The target was a sterol carrier protein from Pseudonocardia, or possibly one domain of it: MPKVAMATVRATIATHRPGRANRGPIEESCRGHLVGHTARQSTGRSRVVAAFENEDEVYRFLGGVFRIGMQDPDLVAKLKPSGVVLRVTYTDPDAVITVDMPNAELYTGAGQGPDPNVELFMSADTGNRFWLGKVVLPVALAKGQVRAKGPVAKLLTVLPLAKGLFGPYRQSLQEAGRADLLDA

The starting design was a 69-residue minibinder: DSRTLDEIFARVERRQGVNDEAGLRAFLEKYKRLLRRAYENGELTAEEVEAVFRYLVREGQEYFEAQAQ

Backbone model:
């Protein structure tokens, strides 16, 4: 019953909330303040800086690492047979990346690309930390830090291949002058 | 066959030295259920289940060892 099994890891979602409510003292600013893209930086949180300021940065860096993967013929040969069309929906900032592994195509933006068969939901900070090698995705799923829909087991068959992209991801941050993100 | 998967899980746990740490055990039990369903639904072969489970054990061991430090 695939549609009933779509919630295979949904039990973990109750243990994790998106970090918006946990941003500490800025909760009152949600009541009608001008909260544009500067709200994160103006909250007075200690020295922690949000990973990405806008969705274009998400597409540049997180989309960039997927693009590096889709241009690697040895990796593509291993990804295509999986049949996975992965959509990752990010928050803080909002962004959507769709990875069509059978066709080795990458799409950025809501509603772009083919319908996914596997979906992940996470903060953009978690996306950055994953590609730094600091997030163990199966653990994050079990703890509710990352939510999934669809046949997650299919994604797990190819997930180990992501390790080969951790180095290139770190290098892309350094080359873009964003070494500040390496410590996230 | 669920009995076949149980043999796979036990063999992997033995060969990779899974200890009795409660967090690791609870983590692996969640994924055994997911993998059993994937096998029963024809999503994965038994060989693919084994490969995924070896990966999950390795990642879980590394994570829970780091948490203990």
């Amino acid at each position: 019953m695939p549609k009933v099994a779509m919630a295979t890891v949904r039990a973990t979602i109750a243990t994790h909330r998106p970090g918006r409510a946990n941003r500490g003292p800025i909760e009152e600013s949600c009541r009608g303040h001008l909260v544009g893209h500067t709200a994160r930086q103006s909250t007075g949180r200690s020295r922690v800086v949000a990973a990405f300021e806008n969705e274009d940065e998400v597409y540049r860096f997180l989309g960039g690492v997927f693009r590096i993967g889709m241009q690697d013929p040895d990796l593509v040969a291993k990804l295509k047979p999986s049949g996975v069309v992965l959509r990752v929906t990010y928050t803080d900032p909002d962004a959507v990346i769709t990875v069509d592994m059978p066709n080795a195509e990458l799409y950025t933006g809501a509603g772009q690309g083919p319908d996914p068969n596997v979906e992940l939901f996470m903060s953009a900070d978690t996306g950055n930390r994953f590609w730094l090698g600091k997030v163990v995705l199966p653990v994050a799923l079990a703890k509710g830090q990352v939510r999934a829909k669809g046949p997650v087991a299919k994604l797990l068959t190819v997930l180990p291949l992501a390790k080969g992209l951790f180095g290139p991801y770190r290098q892309s941050l350094q080359e873009a002058g964003r070494a500040d993100l390496l410590d996230a | 066959d669920s009995r076949t998967l149980d043999e796979i899980f036990a063999r992997v746990e033995r060969r990779q030295g899974v200890n009795d740490e409660a967090g690791l055990r609870a983590f692996l039990e969640k994924y055994k259920r997911l993998l059993r369903r994937a096998y029963e639904n024809g999503e994965l072969t038994a060989e693919e289940v084994e490969a995924v489970f070896r990966y999950l054990v390795r990642e879980g061991q590394e994570y829970f060892e780091a948490q203990a430090q």

The site ran from target Val136 to Lys163. It was mostly helical and largely nonpolar, with lysines at 143, 154 and 163. The binder faced it with helix 2, helix 3 and the loop between them. In the contacts described here, residues numbered above 100 always belong to the target. Every structure and effect came from computer prediction, not from measurement.

## Mutant 1: Phe27→Val + Ala38→Leu + Leu56→Phe

In the starting design, the first running best, Phe27 lay against target Pro138 and Val139, Ala38 grazed Ala153, and Leu56 met Pro138. The mutant was predicted to come out far behind. It had no reliable docked position. Shrinking one side chain beside Pro138 while enlarging another may have spoiled the fit.

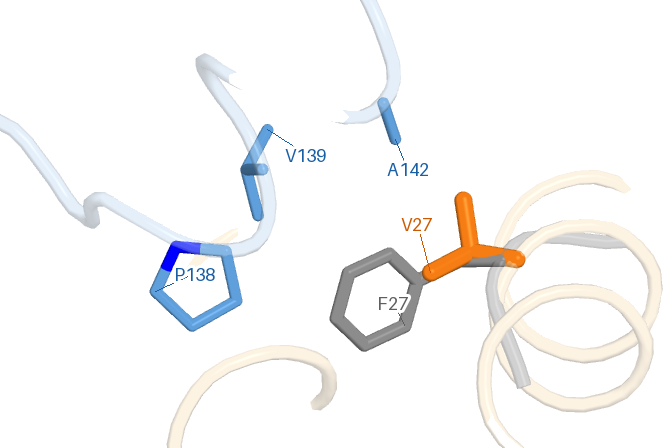
Phe27→Val on the earlier pose near target Pro138, Val139 and Ala142, with the old side chain gray, the new one orange and target residues blue. The close-ups each come from a single predicted structure, whose polar contacts are dashed; the text goes by what most predictions agree on, which may be fewer bonds.

## Mutant 2: Tyr31→Arg + Leu34→Tyr + Leu44→Gln

Tyr31 hydrogen-bonded to the Pro138 backbone and touched Pro138 and Leu156. Leu34 met Ala153, while Leu44, in the loop, covered Ala153, Lys154 and Thr157. Where these mutations were made, predicted affinity fell sharply. The pose was uncertain, perhaps because all three brought more polar groups to a greasy surface.

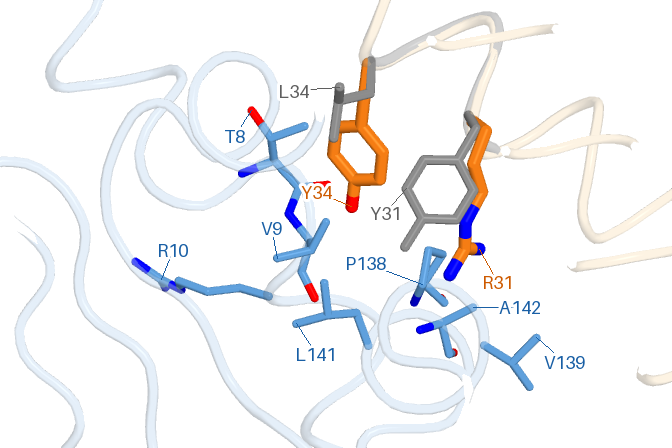
Tyr31→Arg + Leu34→Tyr on the earlier pose, near target Pro138, Val139 and Ala142.

## Mutant 3: Leu44→Glu + Glu59→Met + Tyr63→Trp

Besides Leu44, this changed Glu59, which rested on Val136, and Tyr63, which touched Val139 and hydrogen-bonded to Lys143. The computed verdict was a large loss. No dependable complex emerged. Tryptophan lacks tyrosine's hydroxyl, and glutamate is costly to bury, so either could have contributed.

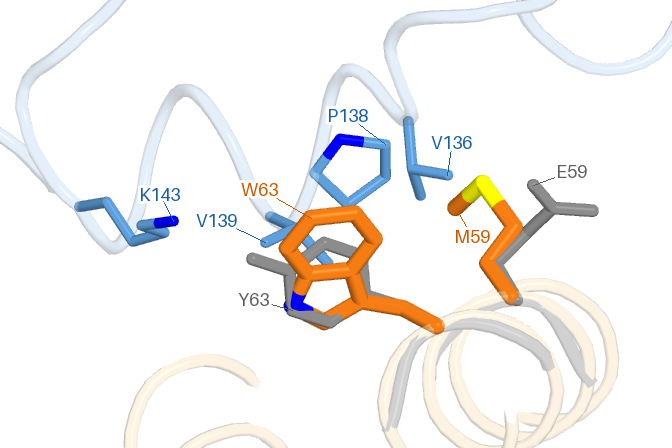
Glu59→Met + Tyr63→Trp on the earlier pose, near target Val136, Val139 and Lys143.

## Mutant 4: Leu34→Tyr + Tyr55→Leu

Leu34 sat against Ala153, and the Tyr55 ring spanned Pro138, Leu159 and Pro160. When the pair was modeled, the complex was greatly destabilized. Its geometry was unresolved. Aromatic rings stack well on proline, which leucine might not have matched, and tyrosine may have crowded position 34.

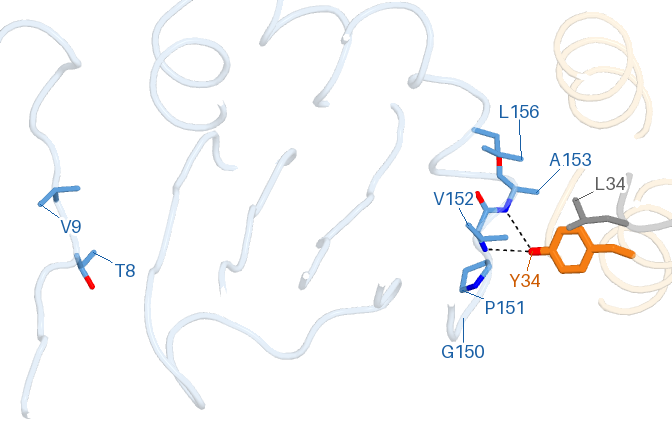
Leu34→Tyr near target Val152, Ala153 and Leu156.

## Mutant 5: Leu44→Tyr + Val52→Met

Leu44 and Val52 shared Thr157, and Val52 also reached Leu156. Following these mutations, predicted binding was much reduced. The binder could not be placed with confidence. Two larger side chains over the same target helix may have held the partners apart.

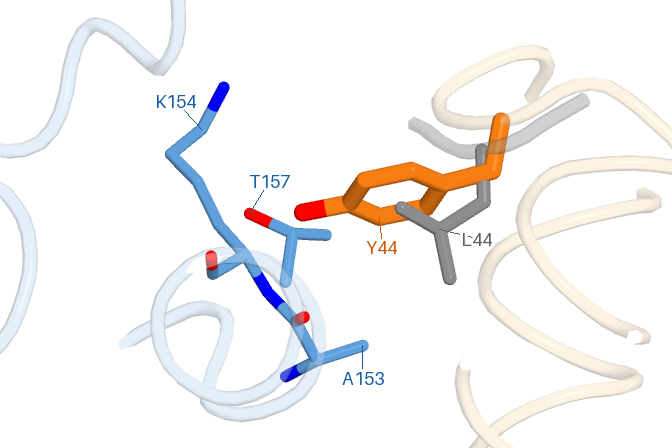
Leu44→Tyr near target Ala153, Lys154 and Thr157.

## Mutant 6: Leu44→Phe + Val52→Leu + Tyr55→Met

The three original residues together covered the target from Ala153 to Pro160. When their replacements were introduced, modeled binding was severely weakened. No trustworthy pose remained. All three newcomers were nonpolar, suggesting that this surface required shape as well as hydrophobicity.

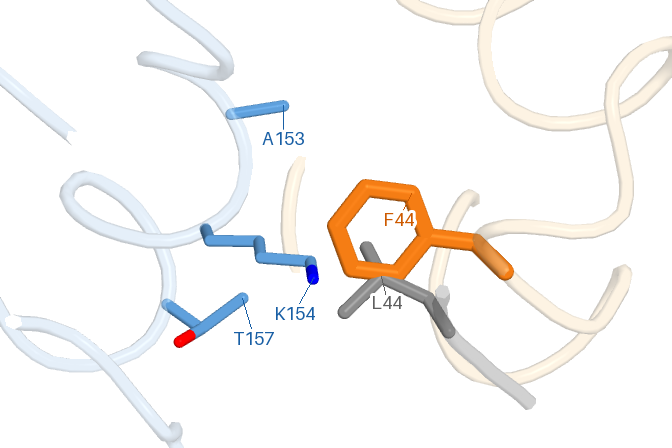
Leu44→Phe near target Ala153, Lys154 and Thr157.

## Mutant 7: Lys30→Arg + Tyr31→Asp

Lys30 and Tyr31 hydrogen-bonded to the backbone of Ala142 and Pro138, respectively. The mutant was expected to finish well behind the running best. Its docking was unclear. Arginine kept the charge at 30, making aspartate beside nonpolar Pro138 and Leu156 the likelier problem, though neither was tried alone.

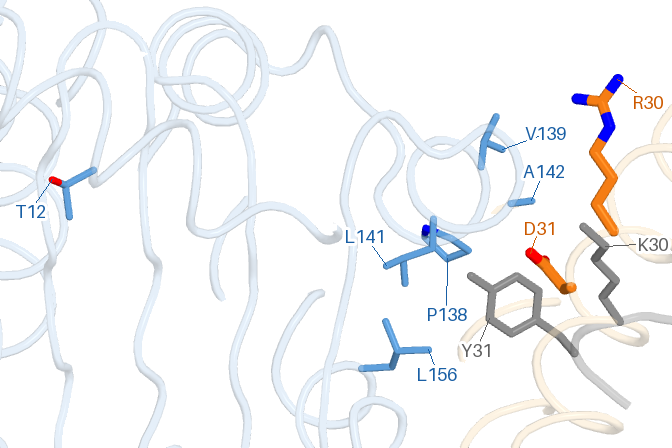
Lys30→Arg + Tyr31→Asp near target Pro138, Ala142 and Leu156.

## Mutant 8: Tyr31→Met + Arg37→Met

Tyr31 leaned on Pro138 and Leu156, whereas Arg37 had no lasting target contact. With both mutations, predicted affinity climbed, and this mutant became the running best.

The pose shifted. Met31 only brushed Pro138 and Ala142, and Met37 remained uninvolved. Phe27 gained Ala142, and Glu43 gained Pro151 and Lys154. Leu34 exchanged Ala153 for Val152, and Tyr55 left Pro138. Unlike arginine or aspartate, methionine is uncharged, and being slimmer than tyrosine it may have let its neighbors settle more favorably. The two mutations were not separated here.

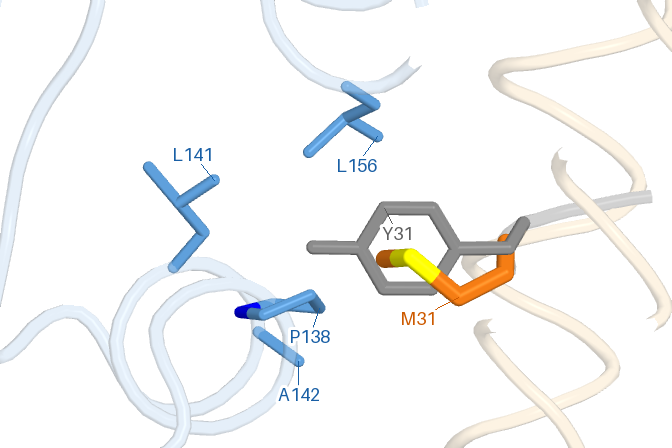
Tyr31→Met near target Pro138, Leu141, Ala142 and Leu156.

## Mutant 9: Lys30→Glu + Leu44→Tyr

In the new running best, Lys30 both touched Ala142 and hydrogen-bonded to its backbone, and Leu44 still covered Ala153, Lys154 and Thr157. The predicted verdict was a heavy loss. The model found no convincing arrangement. Glutamate cannot normally donate a hydrogen bond to a backbone carbonyl, and tyrosine may again have fitted poorly at 44.

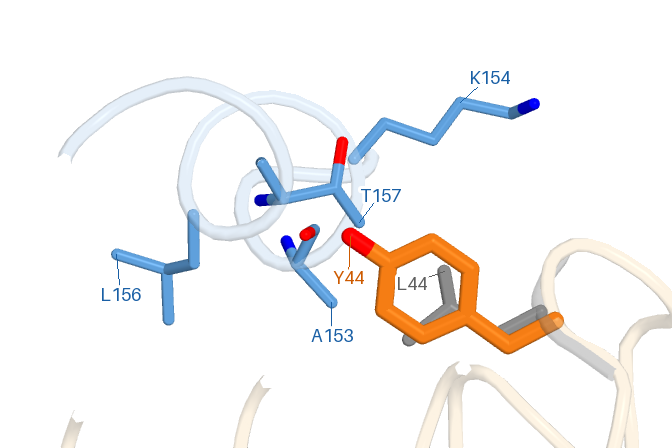
Leu44→Tyr on the earlier pose, near target Ala153, Lys154 and Thr157.

## Mutant 10: Leu34→Tyr + Leu44→Phe

Leu34 met Val152, and Leu44 lay on the adjoining Ala153. When both rings were modeled, the complex was strongly destabilized. Its pose was unreliable. Rigid, flat side chains probably followed this helix surface less well than the leucines had.

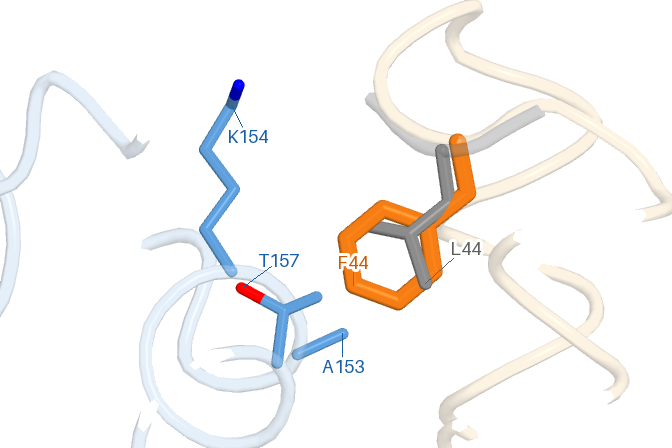
Leu44→Phe on the earlier pose, near target Ala153, Lys154 and Thr157.

## Mutant 11: Ala38→Trp + Leu44→Ala

Ala38 skimmed Ala153, one of the three residues under Leu44. Following this exchange, computed binding dropped steeply.

In a shifted pose, Trp38 contacted Val152, Ala153 and Leu156, while Ala44 scarcely reached Ala153. Glu48 formed a salt bridge with Lys154, Val52 gained Ala153, and Tyr55 regained Pro138. However, Leu34 lost Val152 and Glu43 lost Lys154. The new contacts apparently could not make up for the loosened loop.

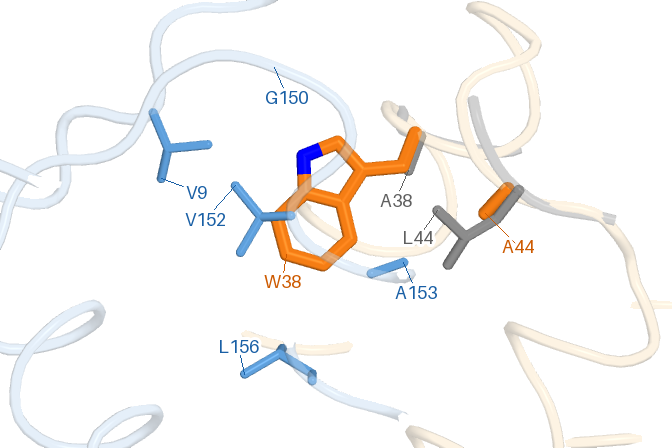
Ala38→Trp + Leu44→Ala near target Val152, Ala153 and Leu156, with the old binder laid onto the new pose.

## Mutant 12: Phe27→Lys + Glu43→Gln + Leu44→Ile

Phe27 covered Pro138, Val139 and Ala142. Glu43 touched Pro151 and, like Leu44, Lys154. When these mutations entered the running best, predicted binding was greatly weakened. No clear docking survived. Charging a nonpolar contact at 27 was a plausible cause, which left the two milder loop changes hard to judge.

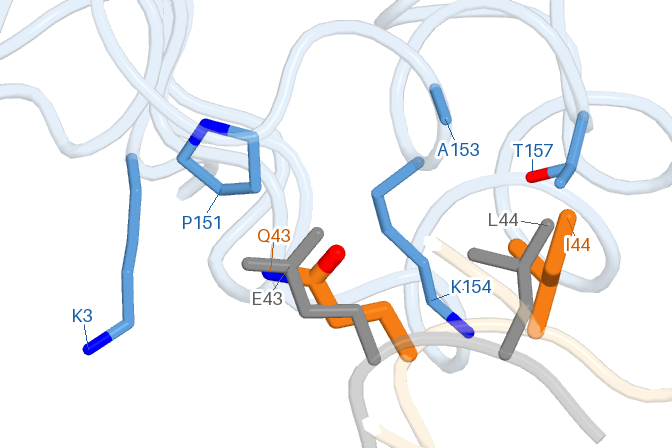
Glu43→Gln + Leu44→Ile near target Pro151, Ala153, Lys154 and Thr157.

## Mutant 13: Lys30→Glu + Glu43→Pro + Leu44→Ala

Lys30 held Ala142, while Glu43 and Leu44 met the target around Lys154. The mutant was predicted to trail the running best by a wide margin.

It docked differently: Glu30 met Pro160, the Pro43 backbone hydrogen-bonded to Lys143, and Ala44 touched Val139. Removing contacts at both ends of the site probably left little to hold the original orientation.

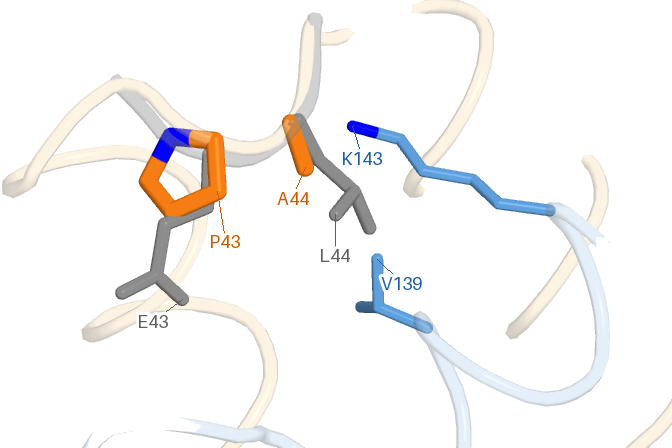
Glu43→Pro + Leu44→Ala near target Val139 and Lys143, with the old binder laid onto the new pose.

## Mutant 14: Lys30→Glu + Leu56→Trp

Lys30 bonded to the Ala142 backbone, and Leu56 rested on Pro138. Where both were replaced, modeled affinity slipped a long way. The binder's placement was doubtful. Losing the hydrogen-bond donor, crowding Pro138, or both could have been responsible.

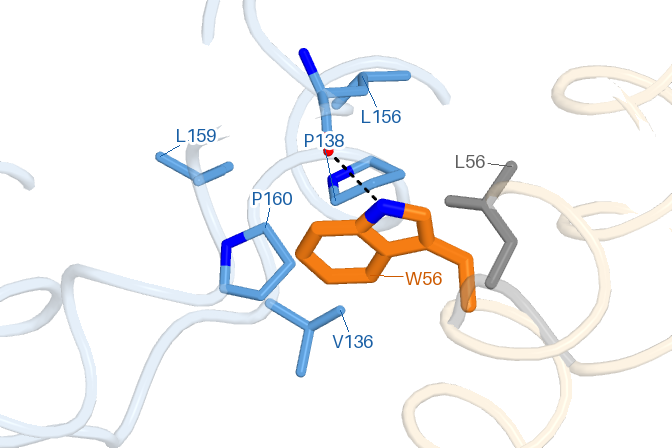
Leu56→Trp near target Val136, Pro138, Leu159 and Pro160.

## Mutant 15: Glu43→Asp + Glu50→Ala + Leu56→Ser

Glu43 touched Pro151 and Lys154, Glu50 had no persistent target partner, and Leu56 met Pro138. The computed verdict was a major loss. No pose was credible. Small, polar serine may have left Pro138 poorly covered. Together with the phenylalanine and tryptophan mutants, this hinted that position 56 suited a medium-sized nonpolar residue.

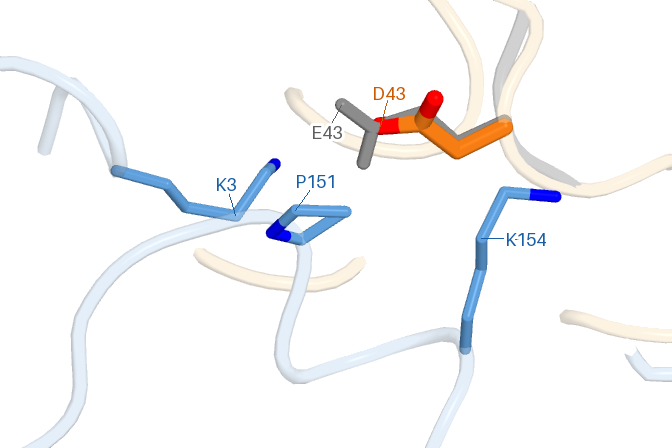
Glu43→Asp on the earlier pose, near target Pro151 and Lys154.

## Mutant 16: Met37→Arg + Glu43→Asp + Ala46→Leu

Of these residues, only Glu43 steadily touched the target, at Pro151 and Lys154. Met37→Arg restored the starting residue. When the three were modeled, the complex was greatly stabilized, and this mutant became the running best.

Asp43 kept Lys154 but not Pro151, and Leu34 recovered Ala153. Arg37 and Leu46 made no sustained target contact, so the contacts did not explain the size of the gain. The reversal showed that Met37 was dispensable here. Asp43 had also appeared in mutant 15, suggesting that its companions mattered to that loss.

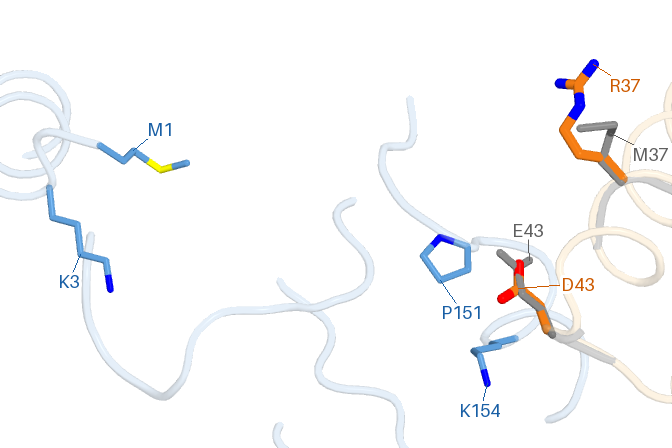
Met37→Arg + Glu43→Asp near target Pro151 and Lys154.

## The resulting design

Mutant 16 was the overall best. It carried Tyr31→Met + Glu43→Asp + Ala46→Leu, had a confidently modeled interface, and was predicted to bind far better than the starting design.

Its sequence was: DSRTLDEIFARVERRQGVNDEAGLRAFLEKMKRLLRRAYENGDLTLEEVEAVFRYLVREGQEYFEAQAQ

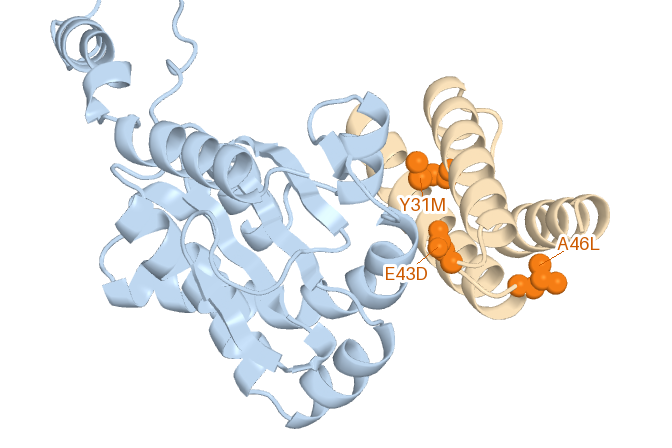
The final complex, with the target pale blue, the binder pale orange and side chains that differ from the start as orange spheres.

## What the predictions favored

The predictions favored closely fitted nonpolar side chains at the center. Binder Phe27 covered target Pro138, Val139 and Ala142, with Leu56 also on Pro138 and Tyr55 over Leu159 and Pro160. Medium-sized aliphatic residues suited the adjoining helix: Leu34 on Val152 and Ala153, Leu44 on Ala153, Lys154 and Thr157, and Val52 on Leu156 and Thr157. Position 31 did best with flexible, uncharged methionine.

Polar groups belonged at the rim. Lys30 hydrogen-bonded to the Ala142 backbone, Asp43 lay against Lys154, and Glu59 formed a salt bridge with Lys163. Tyr63 hydrogen-bonded to Lys143 while covering Val136 and Val139.

The predictions disfavored charge at 27 or 31, glutamate at 30, rings at 34 or 56, larger residues at 52, loss of the ring at 55, and every replacement tried for Leu44. Because mutations always came in groups, these preferences remained inferences about the individual positions.